# Tuning a nanobody against Algoriphagus TsaE

The chemical problem at this site is a mixed surface: acidic side chains, nonpolar patches and exposed backbone lie close together, and a binder has to compensate for the water it strips from the polar groups. The target is TsaE from Algoriphagus, a tRNA threonylcarbamoyladenosine biosynthesis protein. All structures and outcomes here are computed, and none has been tested at the bench.

Target sequence: MDQIQEAAHQVIGVAGEEKIWIFQGQMGAGKTTLIKALAGEMGVKDQVSSPTFGIVNEYSTLTGPKIYHFDFYRLDDPTEALDIGIEEYFYSGEYCWIEWAEKIAEFIPEDFLLIRISSNSDQSRAITIQHSKDVN

Starting nanobody: EVQLVESGGGLVQPGGSLTLSCAASGFTISDPIMAWYRQAPGKKRELVAGIRSNGITFYMDSVKGRFTISRDNAKNSVYLQMNSLRAEDTAVYYCATSSIEMESFARVWGQGTLVTVSS

A model of the two together, with the target as the first chain:
């Protein structure tokens, strides 16, 4: 609990103007748990869960942009992202929080925040946060 | 070393046609997704068209029906045939891979080739 809330504070503290946030990690690493904590910090009152039906959920914030929460885990063909209008989401100016972005790598904008989550052997989590300019 | 070299840009009149070429070295172009992007002055670079390893192509709405992406594996090259060119197609065009290492989402870019559509 406290560890995930501290991670959420760190992400928000370094995010700057980035609207595209990629959550990368193995299944069960805690991506959705971190997303819930982040949403709470941003005043989301909606129930936050992985969008397994329809690929995307939308959350309202009290004072800022909306949040579009994507989970591409079940996507078989990345061209299906065009069917849901993915470029309109990614270039909308609203937050786009993306799980399993590897499934649609060709559509990811150049500017993003990369949040990596991994589990250590003692069941603690390691979280790294990078701006896209820093990963090149 | 991975390199992409674009060529074929130039000045063309509205309604005209132009073929861009992208020569790849240091990797086999059928392995990653290959794509063309463009950047107009004062705008962010935007996706135009792509071709997947299995040969499936995709196009953004702004160019669908006018542009055709193709690949020649023997020449390790990707092409963009641009027809019915409009002034809004004026941009520097870049060939790129999608991420070779999916973990980083980094793309490999060419140097770009300028296309100017003007009377």
């Amino acid at each position: 609990m406290d560890q995930i809330q501290e991670a959420a504070h760190q992400v928000i503290g370094v995010a700057g103007e980035e609207k595209i946030w990629i959550f990368q990690g193995q299944m069960g690493a805690g991506k959705t748990t971190l997303i819930k904590a982040l949403a709470g910090e941003m005043g989301v009152k909606d129930q936050v869960s992985s969008p397994t039906f329809g690929i995307v959920n939308e959350y309202s914030t009290l004072t800022g942009p909306k949040i579009y929460h994507f989970d591409f885990y079940r996507l078989d063909d990345p061209t299906e992202a065009l069917d849901i209008g993915i470029e309109e989401y990614f270039y909308s100016g609203e937050y786009c929080w993306i799980e399993w972005a590897e499934k649609i790598a060709e559509f990811i904008p150049e500017d993003f925040l990369l949040i990596r989550i991994s589990s250590n052997s003692d069941q603690s989590r390691a979280i790294t946060i990078q701006h896209s300019k820093d990963v090149n | 070393e991975v390199q992409l070299v674009e060529s074929g840009g130039g000045l063309v009149q509205p309604g005209g046609s132009l073929t861009l070429s992208c020569a790849a070295s240091g990797f086999t172009i059928s392995d990653p997704i290959m794509a063309w992007y463009r950047q107009a002055p004062g705008k962010k670079r935007e996706l135009v068209a792509g071709i997947r390893s299995n040969g499936i192509t995709f196009y953004m709405d702004s160019v669908k029906g006018r542009f055709t992406i193709s690949r020649d594996n023997a020449k390790n090259s990707v092409y963009l045939q641009m027809n019915s060119l409009r002034a809004e197609d004026t941009a520097v065009y870049y060939c790129a891979t999608s991420s070779i290492e999916m973990e980083s989402f980094a793309r490999v870019w060419g140097q770009g080739t300028l296309v100017t559509v003007s009377s």

Numbering is sequential along each chain and follows no antibody scheme. Each round modifies the incumbent, the best design so far.

## Round 1: F105->L/R107->S

In the binder's CDR3, F105 nestles among target residues including I22, I108, F112 and L114, while R107 hydrogen-bonds to the backbone of target A105 and I108. If you make F105->L/R107->S, predicted binding goes down, so the starting design stays.

The variant has no reliable placement. Lost aromatic bulk, lost hydrogen bonds or both could be responsible.

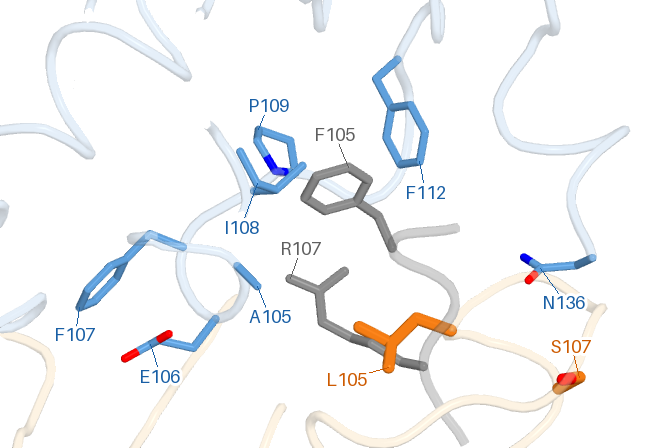
F105->L/R107->S overlaid on the earlier pose, with old side chains gray, new ones orange and target residues, including A105, I108 and F112, blue. In every panel, a dashed line is a polar contact in that particular model; only those that persist from model to model count as bonds in the text.

## Round 2: E103->L/R107->Y

CDR3 residue E103 makes backbone hydrogen bonds to target Q24 and R116, and binder R107 holds the target backbone. When E103->L/R107->Y is introduced, modelled binding is weakened, and the pair is dropped.

Again the pose is too uncertain to interpret, and neither substitution can be blamed alone.

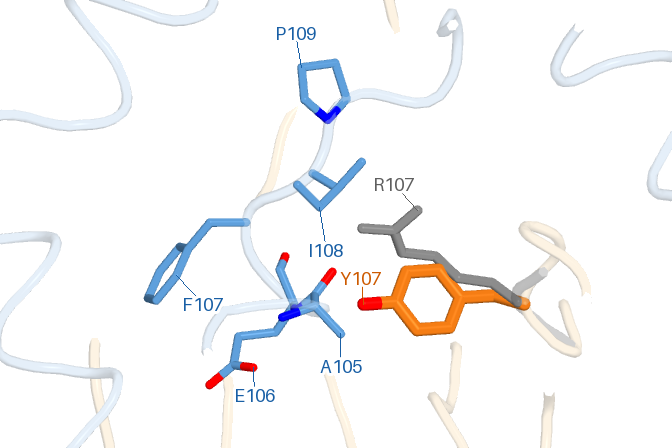
R107->Y overlaid on the earlier pose beside target A105 through P109.

## Round 3: F58->V

F58, in CDR2, rests against target E106 and F107. Looking at F58->V, the computed verdict is strongly favorable, and this becomes the incumbent.

Valine keeps both contacts and adds target T79. Binder L47 now reaches target E106, binder I56 meets target P78, and binder R52 bonds to the target K103 backbone, although some CDR3 contacts lapse. The smaller side chain plausibly lets this face settle closer to the target helices.

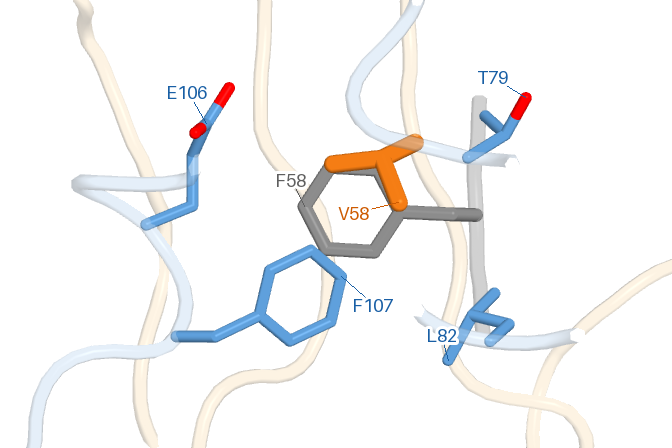
F58->V with target T79, L82, E106 and F107.

## Round 4: R107->F

Binder R107 still bonds to the backbone of target A105 and I108. As for R107->F, the binder is predicted to end up binding worse, so arginine stays.

The ring only grazes target A105 and N136, and binder W109 loses target E110. A phenyl group cannot donate hydrogen bonds to backbone carbonyls, which probably explains the cost.

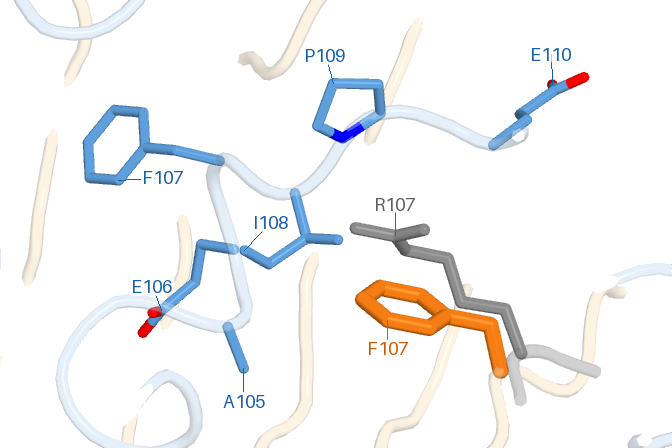
R107->F beside target A105 through E110.

## Round 5: A106->L

CDR3 residue A106 just brushes target V135. The A106->L variant shows essentially unchanged predicted binding and is not kept.

Leucine finds no lasting partner, suggesting that the added bulk falls outside the interface.

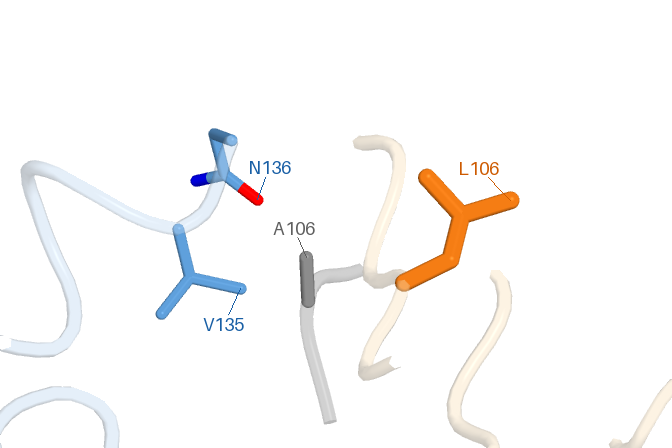
A106->L near target V135 and N136.

## Round 6: M102->E

M102, also in CDR3, makes a backbone hydrogen bond to target Q24. M102->E, compared with the incumbent, is predicted to preserve affinity, and the incumbent stands.

Glutamate only skims target Q24, so neither that bond nor the methionine side chain appears essential here.

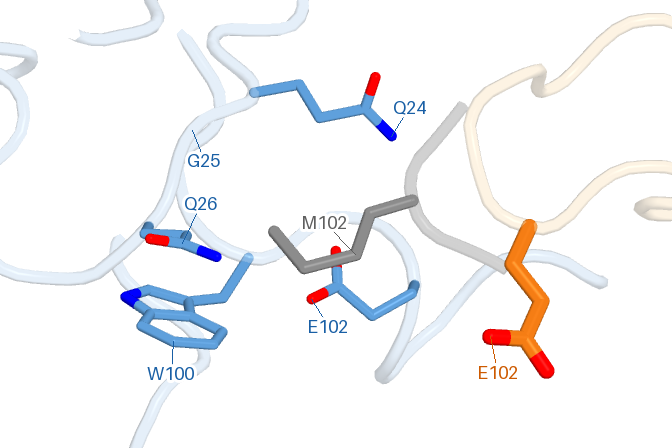
M102->E with target Q24, G25, Q26 and W100.

## Round 7: E103->T/R107->I

Binder E103 now lightly touches target Q24, L114 and R116, while binder R107 keeps its bonds to the target backbone. If you make E103->T/R107->I, expected binding goes down sharply, and the pair is discarded.

Threonine remains marginal, and isoleucine holds no stable contact. Losing arginine is the likelier cause given round 4, but this pair does not isolate it.

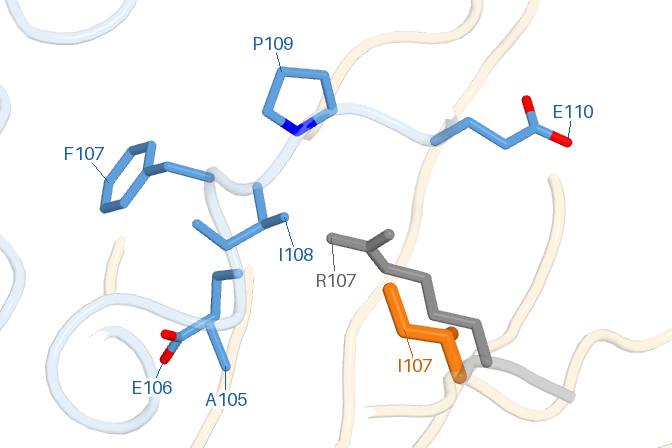
R107->I beside target A105 through E110.

## Round 8: M102->E/E103->D

Binder M102 bonds through its backbone to target Q24, and its neighbor E103 is only loosely engaged. When M102->E/E103->D is introduced, computed binding is left essentially unchanged, so the incumbent stays.

The new glutamate hydrogen-bonds to target Q26, and the aspartate makes a backbone bond to target R116. Binder V58 and F105 lose some packing, which may offset those gains.

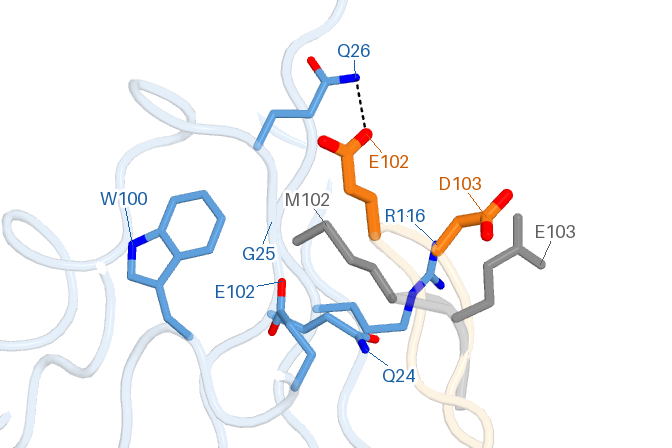
M102->E/E103->D with target Q24, Q26 and R116.

## Round 9: R52->K/M102->P

CDR2 residue R52 lies against target P78, bonds to the backbone of target E102 and K103, and forms a salt bridge with target E106. Binder M102 has its backbone bond to target Q24. Looking at R52->K/M102->P, the predicted verdict is strongly unfavorable, and both are dropped.

No dependable pose emerges. Lysine keeps the charge but lacks arginine's broad array of donors, while proline removes a backbone NH and constrains the loop. Either could be at fault.

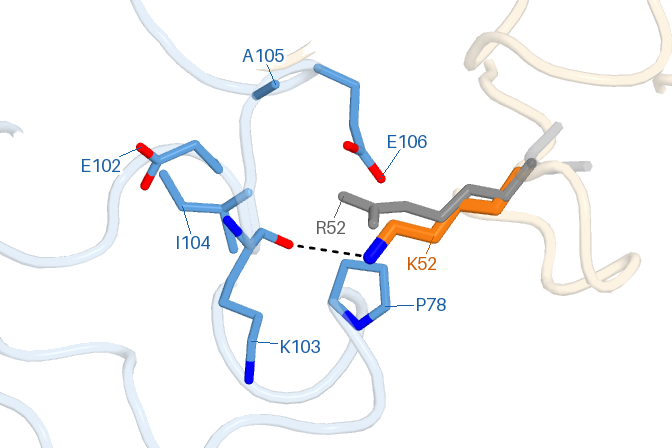
R52->K with target P78, E102, K103 and E106.

## Round 10: R107->S

This substitution alone replaces the arginine that grips the backbone of target A105 and I108. With R107->S, the binder is expected to end up binding far worse, so the incumbent holds.

The variant cannot be placed with confidence. Serine is presumably too short to make the same bonds, and it gives up a positive charge beside an acidic stretch.

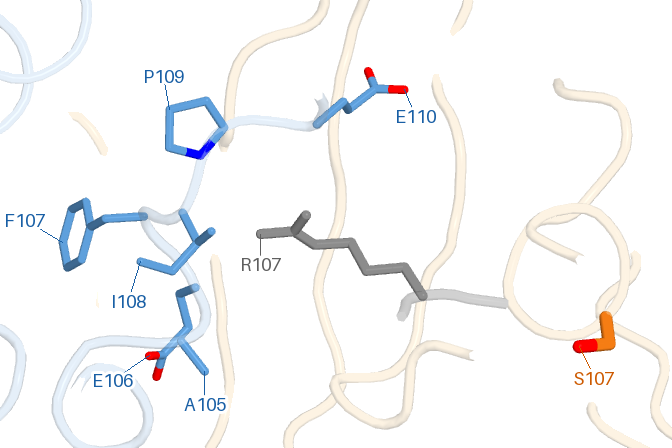
R107->S overlaid on the earlier pose beside target A105 through E110.

## Round 11: S98->I/A106->T

In CDR3, S98 grazes target A105, and A106 grazes target V135. The S98->I/A106->T variant shows improved predicted binding and becomes the incumbent.

Binder I98 and I100 now press on target A105, and binder E101 gains a backbone bond to target Q24, though binder R107 loses its bond to target A105. Threonine merely brushes target N136. Added nonpolar packing is a plausible explanation, but neither substitution is tested alone.

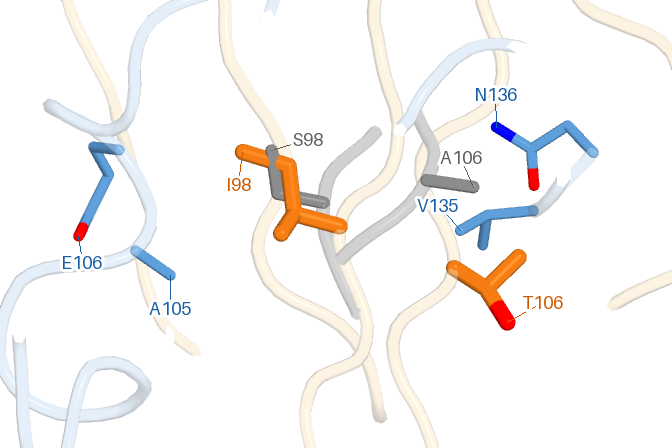
S98->I/A106->T with target A105, E106, V135 and N136.

## Round 12: I100->H

CDR3 residue I100 sits against target E102 and A105. I100->H, compared with the incumbent, is predicted to reduce affinity and is rejected.

Histidine scarcely reaches either residue, and binder I98 also loses its packing on target A105. This patch seems to suit an aliphatic side chain better than a polar ring.

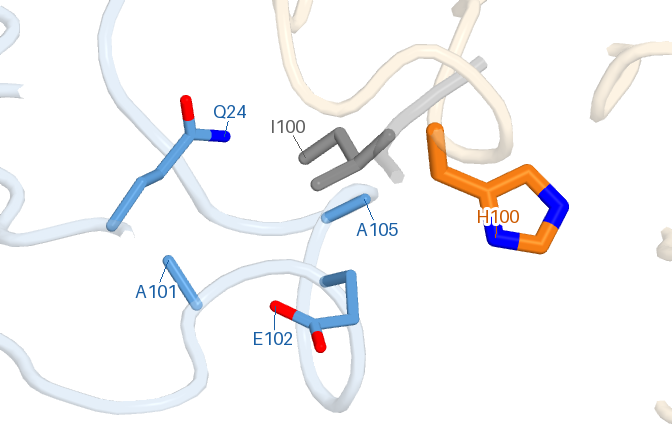
I100->H with target Q24, A101, E102 and A105.

## Round 13: Y59->F/E101->Y

CDR2 residue Y59 skims target L82, while CDR3 residue E101 bonds through its backbone to target Q24. If you make Y59->F/E101->Y, modelled binding stays put, and so does the incumbent.

Both contacts persist, probably because neither depends much on the side chain.

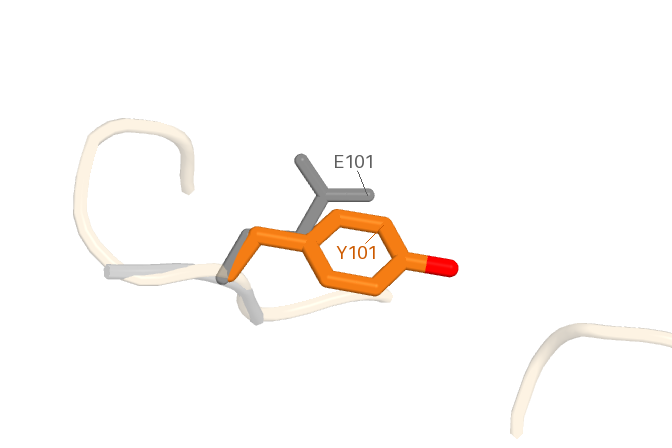
E101->Y, with no target residue near enough to draw.

## Round 14: E101->T/M102->E

Binder E101 has its backbone bond to target Q24, and binder M102 now lies against target G25 and Q26. When E101->T/M102->E is introduced, predicted binding is improved, and both are carried forward.

Threonine keeps the Q24 bond. The new glutamate pairs backbone to backbone with target G25 and contacts target Q26 and W100, while binder E103 gains a bond to Q26. Since M102->E was neutral earlier, the benefit may depend on threonine or on the loop as altered in round 11.

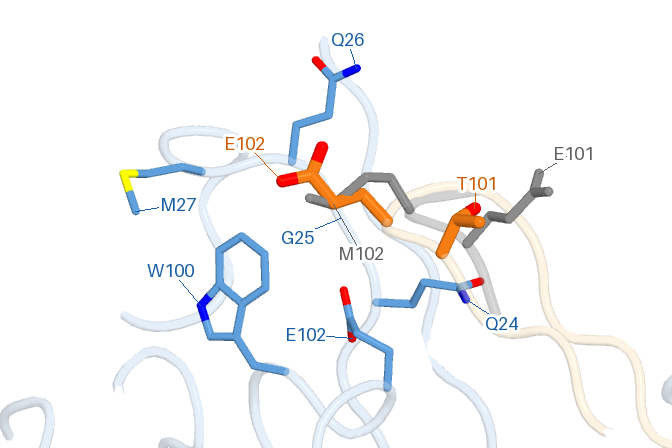
E101->T/M102->E with target Q24, G25, Q26 and W100.

## Round 15: V58->N/R107->Y

Binder V58 contacts target P78, T79 and F107, and binder R107 now bonds to the backbone of target I108, P109 and E110. Looking at V58->N/R107->Y, the computed verdict is unfavorable, and neither is kept.

Asparagine bonds to target E106 and retains target F107 but leaves P78 and T79. Tyrosine bonds only to the target A105 backbone. The new bonds apparently fail to repay the losses, though the two effects cannot be separated.

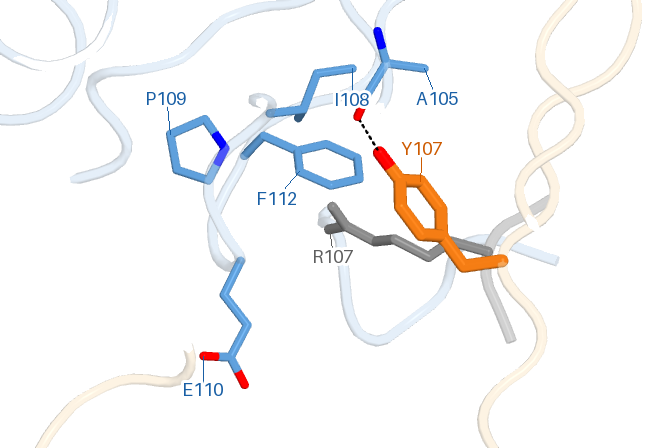
R107->Y with target A105, I108, P109, E110 and F112.

## F58->V/S98->I/E101->T/M102->E/A106->T together

The best design overall is the round 14 incumbent, predicted to bind far better than the start, with a confidently modelled interface.

Its sequence: EVQLVESGGGLVQPGGSLTLSCAASGFTISDPIMAWYRQAPGKKRELVAGIRSNGITVYMDSVKGRFTISRDNAKNSVYLQMNSLRAEDTAVYYCATISITEESFTRVWGQGTLVTVSS

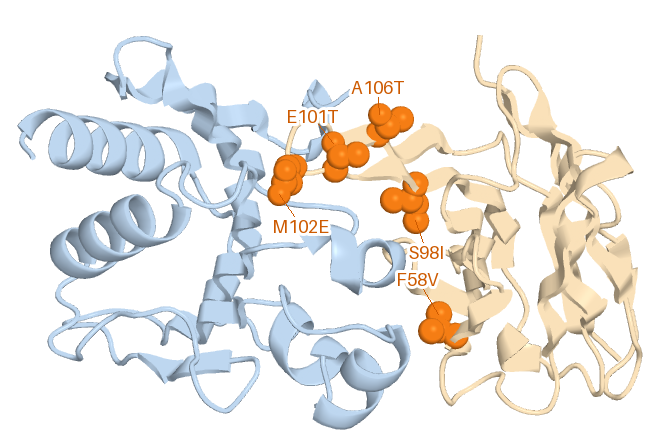
The whole complex, with the target pale blue, the binder pale orange and side chains that differ from the start as orange spheres.

## What this target wants

The predictions favor arginine at binder position 107, donating hydrogen bonds to the target backbone around I108 to E110. Every variant that replaces it fares worse. They also support keeping binder R52 against target E106 and binder F105 in the nonpolar patch around target I22 and F112, although those two are changed only in pairs. Framework K44 and R45 add salt bridges to target D111 and E110 but are never varied.

For packing, the models prefer a compact nonpolar residue at binder 58 and aliphatic side chains over target A105, at binder 100 and probably 98. Binder 101 and 102 work largely through their backbones and tolerate some variety, with threonine and glutamate the best combination tried. Avoid phenylalanine at 58, histidine at 100 and the R52->K/M102->P pair, and expect little from extra bulk at 106.